# Minibinder mutations against a GNAT family N-acetyltransferase from Halobacteriales

Target: MGQREADSDGIEIREAESSDAEGIRSVALESMRASYADVLDEEVIETAVENWYADEAMDAELEEEGMLYLVAVAGDEVVGFSQNLLSESGSTGTVLWLHVDPDNRDENVGTTLLNQTLATFSDRGVERIAAEVLAENEAGCTFYEANGFEKASEREREIGGDTYVENLYVHEGRAKYETREYDGQTLYVNWAESNRGSKAPFYAAYSDEDGEELFGYFCSNCESFDTAMDSMERLECNDCGNTKKPVRWDASYL

Starting binder: MKEIKSEKYYSSRALHDDPEAFEEFANSILDPLSDIDPDNRKKIAALLELGYMAGIRPGKKINYRDVDIEFDANEDGKVGFTVTKN

Folding the sequences together gives this model.
């Protein structure tokens, strides 16, 4: 039986059900209007919500392994939700969207929802927590920073000739060391010692539990230790192409 | 009208976890749309970016103006698309 910690403010946090789809659409629409009015056309926001959170789409989403939706409910009304993805290994949980009805901001719904999302990740055995947010959503970025997340990288995508920038945040307050078996030895990954990558953070990995002998770097994009640092201090993951560029960035991003 | 189907299919996890895979996927949808109203094409691109964050899955769709995009699965369960211009 789960804790009712979220009830202290009259807000119940629970896993979403198919019947929540209409409430989820309503919250998504109002939240995106509040967050993206200057960036996205109203028609785009409406179309996205209608297509991504349709009843039949939600039915499929709630059955999809690795997708986790939590709803914040006040009385009988959905007032927020988080949409989350667990990595294939189950060791990383990523908050893809966290939306709160703008009319309920005074009740700390966002923080309560986030804290319950993190607790649910922990119950599922998640060891690393990340959040994704469009860089132009300044309020969203500030929200994660205020809640123990640190910006670890930016992801740029060019779609149809337009560039989109997404910030990747990682939660600092999680366990700093995790052990991994690699090539017959135990490595100690330090989640507090990150380097920005083009796709996801790299983390320092040590061959000893005291963190005195650096082995190399863990690519959190594909969970690989097959990484290399060259004489120019670039990092590259040989498995997925995640890269850390030198301090002096030029315009030629590869 | 004509339907254009994807030639390359992606696991759902690759579309979420690999930004380069998603970029390739999204632009392969837009390639057959190079002759539509440029403003509409730009809005479809924005919808695809939002779909990345909301998770593209078989059964999801985008209906925007004269363009329908439907996401489907092949025999191996990997994700592809069908684009229809009406």
């Amino acid at each position: 039986m789960g804790q009712r910690e979220a009830d202290s403010d009259g807000i119940e946090i629970r896993e979403a059900e198919s019947s929540d789809a209409e409430g989820i659409r309503s919250v998504a629409l109002e939240s995106m209007r509040a967050s993206y009015a200057d960036v996205l056309d109203e028609e785009v926001i409406e179309t996205a919500v209608e297509n991504w959170y349709a009843d039949e789409a939600m039915d499929a989403e709630l059955e999809e392994e690795g997708m986790l939706y939590l709803v914040a409910v006040a009385g009988d009304e959905v007032v927020g939700f988080s949409q989350n993805l667990l990595s294939e290994s189950g060791s990383t949980g990523t908050v893809l969207w966290l939306h709160v009805d703008p009319d309920n901001r005074d009740e700390n719904v966002g923080t309560t929802l986030l804290n319950q999302t993190l607790a649910t990740f922990s119950d599922r055995g998640v060891e690393r927590i990340a959040a994704e947010v469009l860089a132009e959503n300044e309020a969203g970025c500030t929200f994660y920073e205020a809640n123990g997340f640190e910006k670890a990288s930016e992801r740029e995508r060019e779609i149809g000739g337009d560039t989109y920038v997404e910030n990747l945040y990682v939660h600092e307050g999680r366990a700093k060391y995790e052990t991994r078996e690699y090539d017959g030895q135990t490595l100690y990954v330090n989640w507090a010692e990150s380097n920005r990558g083009s796709k996801a953070p790299f983390y320092a990995a040590y061959s000893d539990e005291d963190g005195e002998e650096l082995f190399g770097y863990f690519c959190s994009n594909c969970e690989s230790f097959d990484t290399a640092m060259d004489s120019m201090e670039r990092l590259e993951c040989n498995d997925c192409g995640n890269t850390k560029k030198p301090v002096r960035w030029d315009a030629s991003y590869l | 009208m004509k339907e254009i189907k994807s030639e390359k299919y992606y696991s759902s996890r690759a579309l979420h976890d690999d930004p380069e895979a998603f970029e390739e996927f999204a632009n392969s949808i837009l390639d057959p749309l190079s002759d539509i109203d440029p403003d509409n094409r730009k809005k479809i691109a924005a919808l695809l970016e939002l779909g990345y964050m909301a998770g593209i899955r078989p059964g999801k769709k985008i209906n925007y103006r004269d363009v329908d995009i439907e996401f489907d699965a092949n025999e191996d369960g990997k994700v592809g698309f069908t684009v229809t211009k009406n």

All structures and effects here come from computational prediction, not measurement.

## 1. Arg65Lys

How does Arg65Lys affect the bound state?

Result: Its predicted stability is about unchanged. In this binder loop, lysine keeps the positive charge and the salt bridge to target Glu43. The starting binder remains the reference, the best design so far.

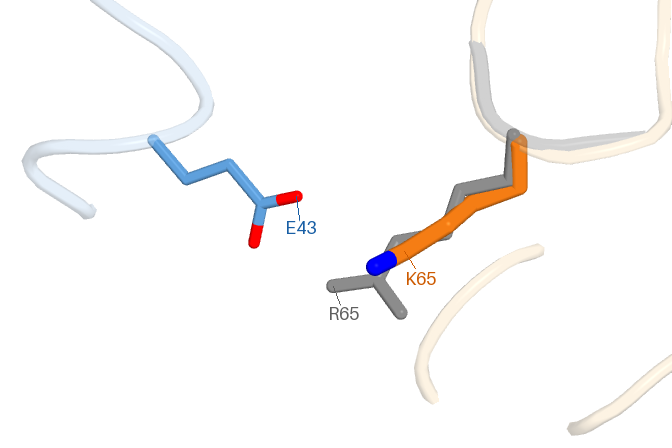
Arg65Lys near target Glu43, with the old side chain gray, the new one orange and target residues blue. These views use one predicted model apiece and draw its polar contacts as dashes; the text goes by what most predictions agree on, which may be fewer bonds.

## 2. Arg13Glu

Does Arg13Glu strengthen or weaken the complex?

Result: It is predicted to strengthen it, and becomes the reference. In helix 1, arginine hydrogen-bonds to the target's Leu86 backbone and packs against Glu88. Glutamate gives up both and sits near Glu88's like charge, so local contacts do not explain the gain. New packing elsewhere may contribute: binder Ala46 on target Val44, and binder Met53 on target Glu166.

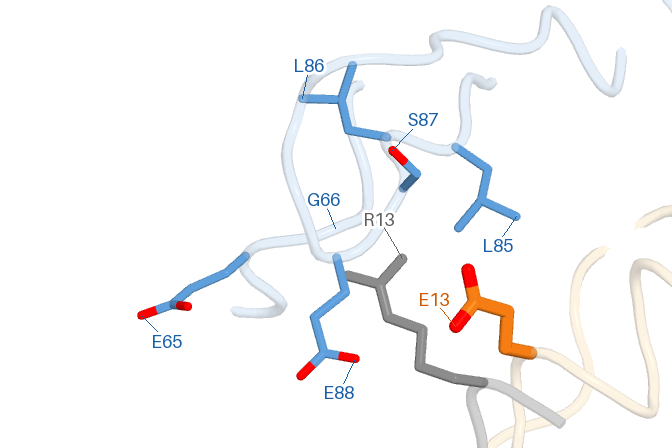
Arg13Glu near target Leu86 and Glu88.

## 3. Leu30Lys

How does Leu30Lys compare with the reference?

Result: It probably underperforms. Leucine in helix 2 rests against target Ile159, whereas lysine finds no stable partner, and binder Phe22 also loses Ile159. A charged side chain seems ill suited to this hydrophobic contact.

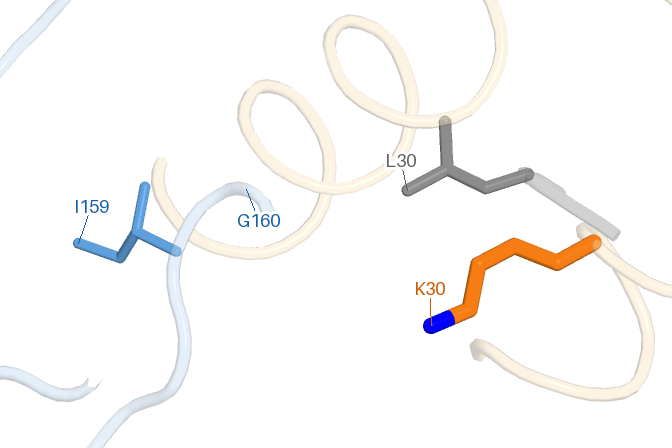
Leu30Lys near target Ile159 and Gly160.

## 4. His16Gln + Arg57Gln

Does His16Gln + Arg57Gln compromise binding?

Result: Yes, predicted binding is weaker. Gln16 in helix 1 keeps histidine's contacts with target Leu85 and Glu132, loses Leu96 and adds a backbone hydrogen bond to Arg155. In the binder loop, Arg57 lies against target Glu64 and Met67, while Gln57 only grazes the surface. That lost packing may matter, but neither mutation is tested alone.

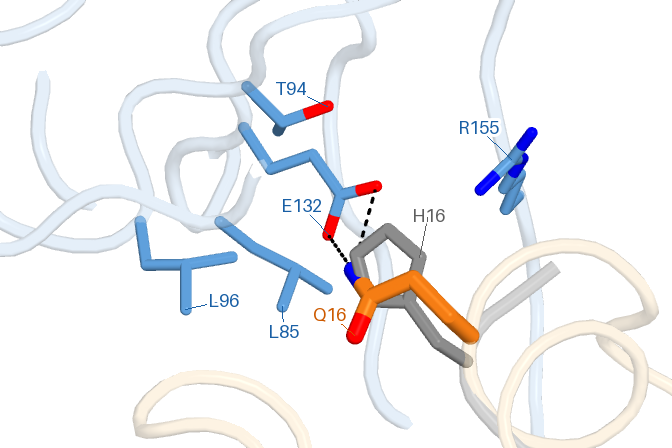
His16Gln near target Leu85, Leu96, Glu132 and Arg155.

## 5. His16Arg + Lys61Glu

What does His16Arg + Lys61Glu do to the bound state?

Result: The modelled state is about as stable. Arg16 keeps target Leu85 but loses Leu96 and the hydrogen bond to Glu132, suggesting those are dispensable. Binder position 61, in strand 3, only brushes the target with either charge.

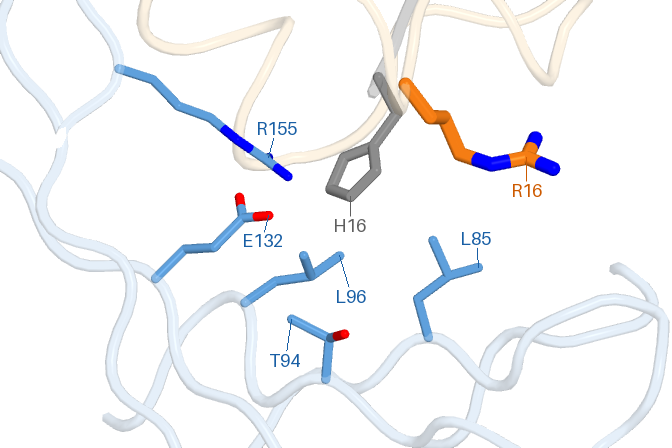
His16Arg near target Leu85, Leu96 and Glu132.

## 6. Lys42Asp + Arg65Ser

Is the complex stronger or weaker with Lys42Asp + Arg65Ser?

Result: Neither, by prediction. Lys42 in helix 3 hardly reaches target Asp162, and aspartate brings a like charge near it. Ser65 gives up the salt bridge to target Glu43. Both changes look unfavorable, so these positions probably contribute little.

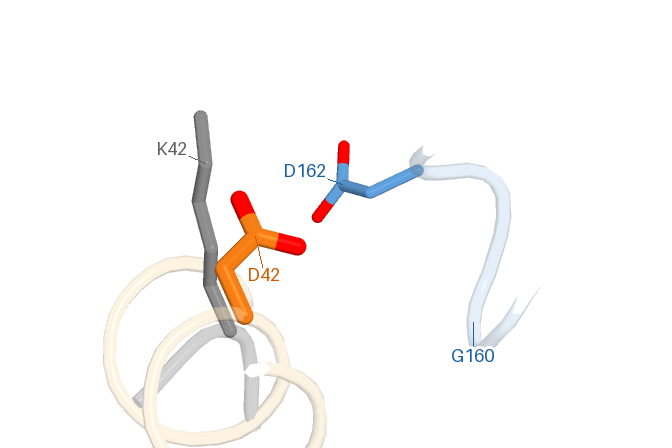
Lys42Asp near target Gly160 and Asp162.

## 7. Glu20Tyr + Leu47Asn

How does Glu20Tyr + Leu47Asn fare against the reference?

Result: It is predicted to fall far short, and the binder shifts position. Residue 20 in helix 2 trades target Arg196 for Glu233. Leu47 in helix 3 packs against target Val44, Thr47 and Ala48; asparagine keeps only Val44 of these, touches Leu40 and hydrogen-bonds to the Val39 and Asp41 backbones. Losing a hydrophobic anchor is a plausible cause, though the pair is not separated.

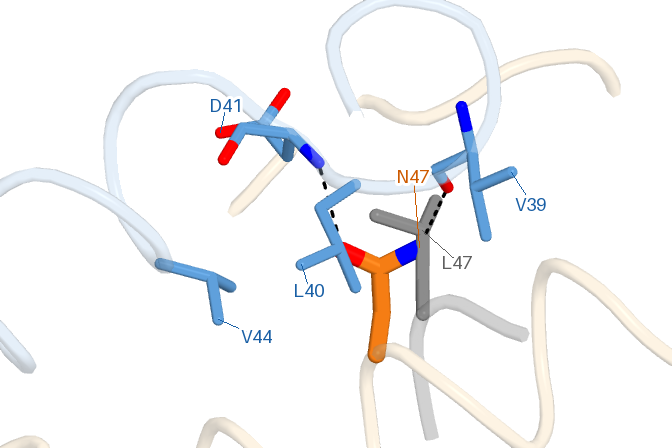
Leu47Asn near target Val39, Leu40, Asp41 and Val44.

## 8. Glu49Tyr

Does binding suffer with Glu49Tyr?

Result: No, predicted binding is intact. Glutamate in helix 3 forms a salt bridge with target Arg157 but lies near the like-charged Glu166. Tyrosine keeps the Tyr164 contact, packs against Leu134, Arg157 and Ile159, and hydrogen-bonds to Glu166. These gains may offset the lost bridge.

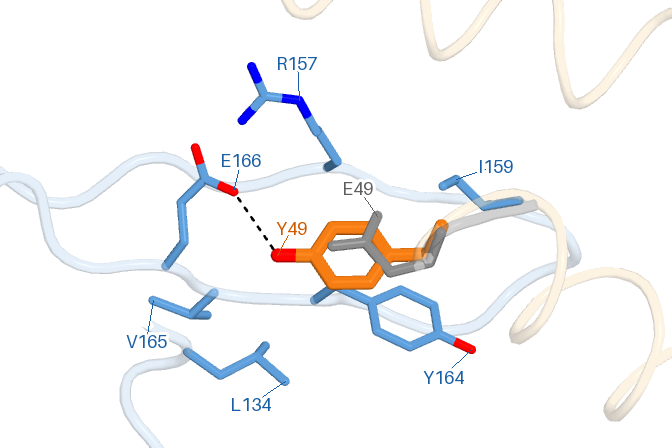
Glu49Tyr near target Leu134, Arg157, Ile159, Tyr164 and Glu166.

## 9. Pro19Ser

What is the impact of Pro19Ser on the bound state?

Result: Little change is predicted. Proline in helix 2 leans on target Arg155, while serine touches and hydrogen-bonds to Arg157 instead, apparently an even exchange.

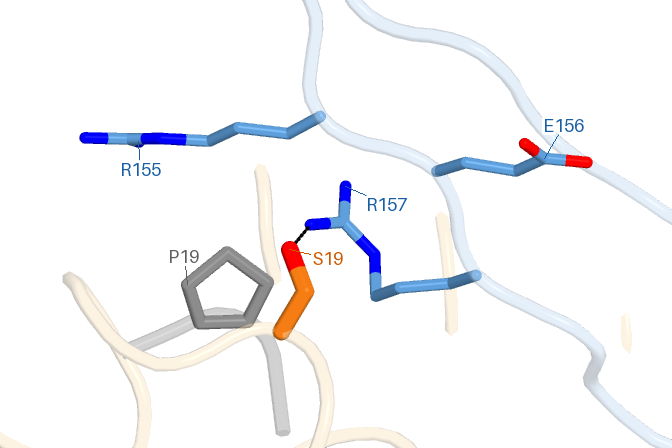
Pro19Ser near target Arg155 and Arg157.

## 10. Leu47Glu

Does Leu47Glu tighten or loosen the complex?

Result: It is predicted to loosen it. Glutamate keeps target Thr47 and Ala48 and adds a hydrogen bond to Asn51, but loses Val44. As with asparagine, polar bonding seems a poor substitute for leucine's hydrophobic fit against this target helix.

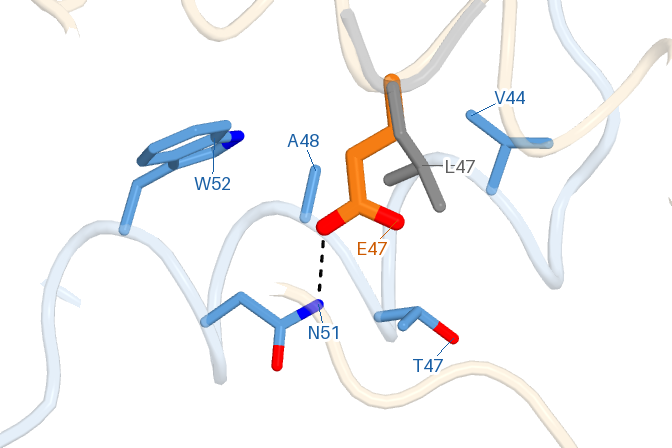
Leu47Glu near target Val44, Thr47, Ala48 and Asn51.

## 11. Ala54Ser + Tyr64Phe

Where does Ala54Ser + Tyr64Phe stand relative to the reference?

Result: It probably outperforms it, and becomes the new reference, retaining Glu13. Ser54 in helix 3 keeps the backbone hydrogen bond to target Gln83 and trades packing on Trp52 for a hydrogen bond to Trp97. Phe64 in strand 3 loses tyrosine's hydrogen bond to target Glu43 but packs against both Glu43 and Thr47. Binder Asp17 also gains a salt bridge to target Arg196. Neither mutation can be credited alone.

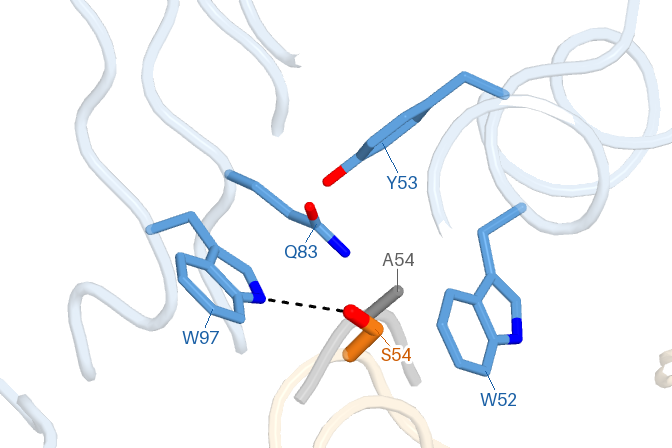
Ala54Ser near target Trp52, Gln83 and Trp97.

## 12. Tyr52Arg + Ser54Arg

Does Tyr52Arg + Ser54Arg impair binding?

Result: No, computed binding is similar. In helix 3, Arg52 replaces tyrosine's hydrogen bonds to target Arg155 and Arg157 with like-charge proximity, but forms a salt bridge with Glu166. Arg54 loses the bond to target Trp97, keeps Gln83, packs against Trp52 and Tyr53, and pairs with Glu61. Gains and losses may cancel.

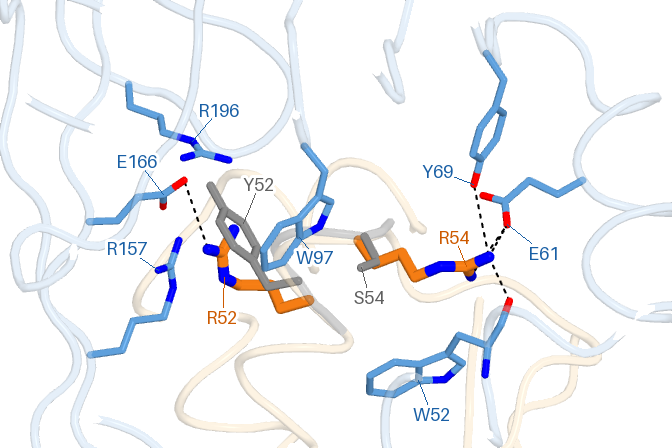
Tyr52Arg + Ser54Arg near target Trp52, Glu61, Trp97, Arg157 and Glu166.

## 13. Lys60Met

How does the bound state respond to Lys60Met?

Result: It is essentially unaltered in the prediction. Methionine in strand 3 loses the salt bridge to target Glu61 but still lies against Trp52, suggesting the charge is dispensable.

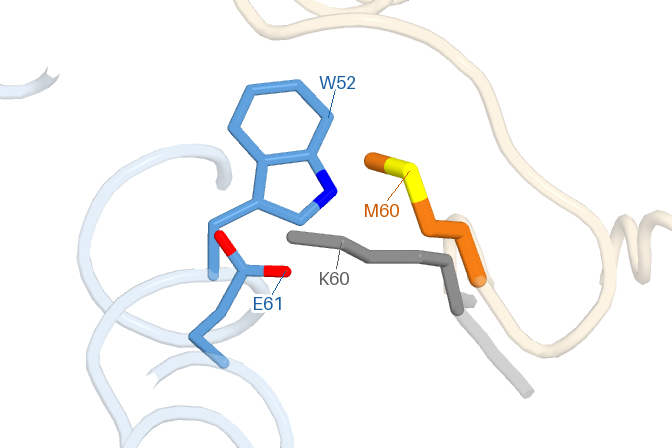
Lys60Met near target Trp52 and Glu61.

## 14. Pro19Tyr

Does Pro19Tyr strengthen or weaken the complex?

Result: It is predicted to do neither. Tyrosine gives up target Arg155 and only skims Glu156 and Arg157. With serine also tolerated, this binder position appears permissive.

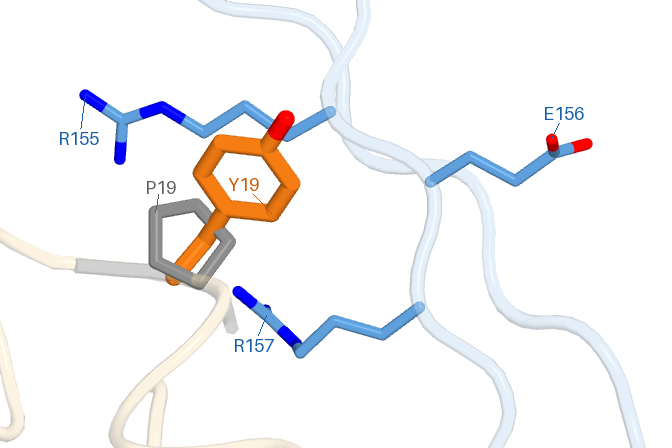
Pro19Tyr near target Arg155, Glu156 and Arg157.

## 15. Ala45Lys + Leu50Gly

How does Ala45Lys + Leu50Gly compare with the reference?

Result: It is predicted to do far worse, with the binder displaced. In helix 3, Ala45 touches target Ile159, while lysine makes no lasting contact. Leu50 nestles among target Met32, Leu40, Trp52 and Trp97, whereas glycine scarcely reaches Trp52. Emptying that hydrophobic site is a likely cause, and glycine can destabilize helices, but Lys45 may share the blame.

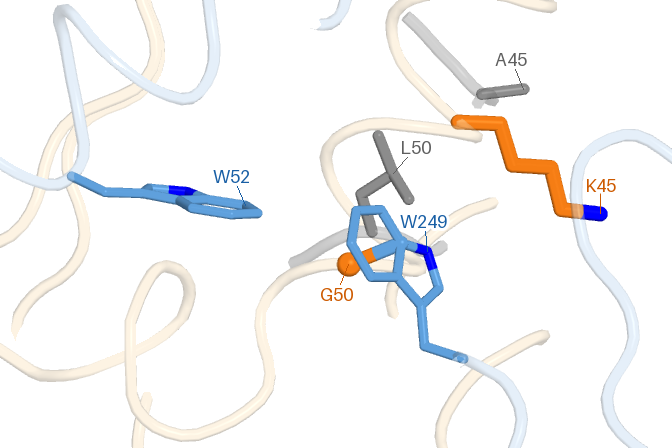
Ala45Lys + Leu50Gly with target Trp52 and Trp249.

## 16. Lys8Phe + Asn27Lys

Does Lys8Phe + Asn27Lys compromise binding?

Result: No, modelled binding holds steady. Lys8 in strand 2 grazes target Asp250, while phenylalanine packs along Arg248, Trp249 and Asp250. Lys27 in helix 2 loses asparagine's hydrogen bonds to the target's Glu158 and Gly160 backbones, and binder Leu30 leaves Ile159. The new packing may compensate.

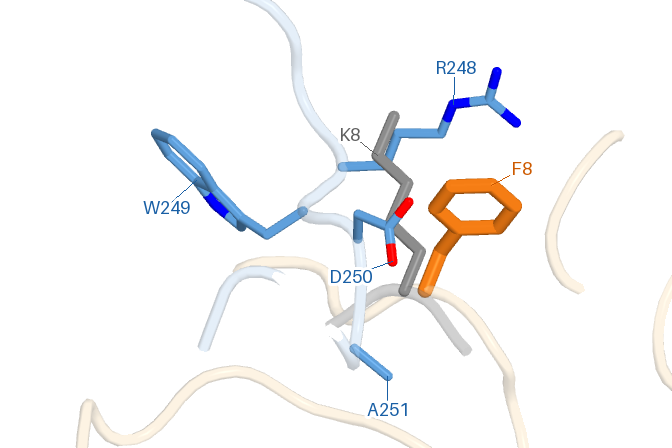
Lys8Phe near target Arg248, Trp249 and Asp250.

## 17. Met53His

What does Met53His do to the bound state?

Result: Predicted stability is much the same. Histidine in helix 3 keeps the backbone hydrogen bond to target Trp97 and the packing on Trp97, Leu134 and Glu166. A new hydrogen bond to Glu166 may make up for losing Val133.

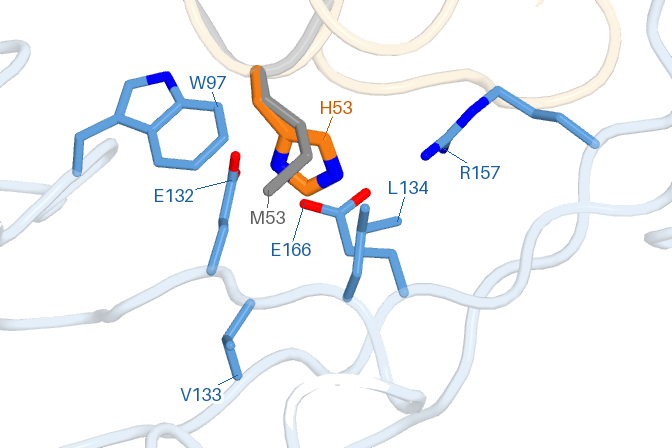
Met53His near target Trp97, Val133, Leu134 and Glu166.

## 18. Asp31Asn

Is the complex stronger or weaker with Asp31Asn?

Result: Neither, according to the prediction. This helix 2 position has no persistent target contact with either side chain, which probably explains its indifference to charge.

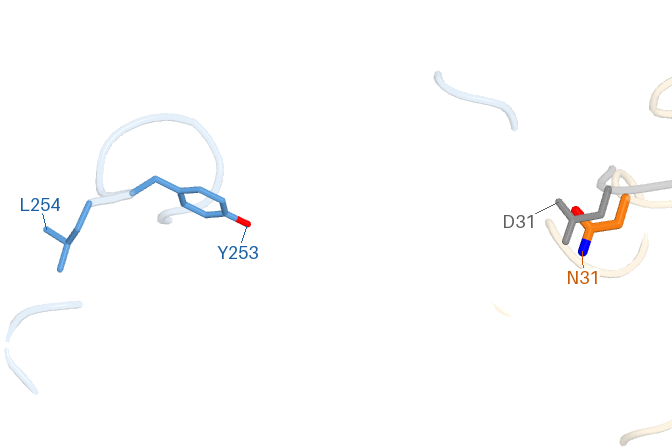
Asp31Asn with target Tyr253 and Leu254.

## The final design

The best design overall is variant 11, carrying Arg13Glu + Ala54Ser + Tyr64Phe. It is predicted to bind better than the starting binder, with a confidently modelled interface.

Final binder: MKEIKSEKYYSSEALHDDPEAFEEFANSILDPLSDIDPDNRKKIAALLELGYMSGIRPGKKINFRDVDIEFDANEDGKVGFTVTKN

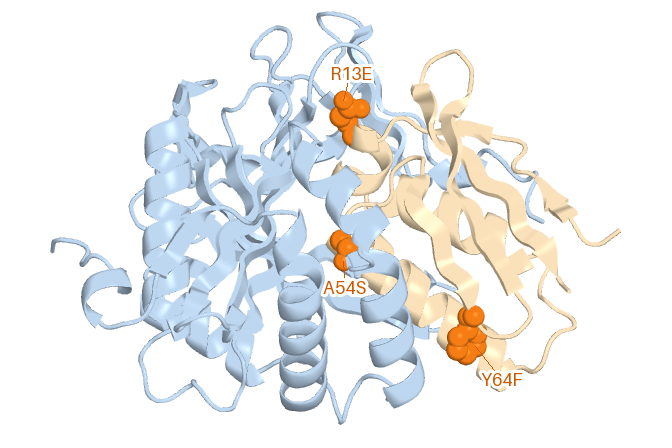
The final complex, with the target pale blue, the binder pale orange and side chains that differ from the start as orange spheres.

## What does this target want from a binder?

The predictions favor hydrophobic anchors on binder helix 3: Leu47 against target Val44, Thr47 and Ala48, and Leu50 among target Met32, Leu40, Trp52 and Trp97. They also favor nonpolar cover for target Ile159, supplied by binder Phe22, Ala26, Leu30 and Ala45. Binder position 53 accepts methionine or histidine against target Trp97 and Leu134.

Around this core, they favor glutamate over arginine at binder position 13, for unclear reasons, and Ser54 together with Phe64. Binder positions 19, 31, 49, 60 and 65 tolerate the substitutions tried, and salt bridges from the last three appear replaceable.

They argue against polar residues at binder position 47 and lysine at 30. On evidence from pairs only, it is also best to avoid Lys45 with Gly50, and Gln16 with Gln57.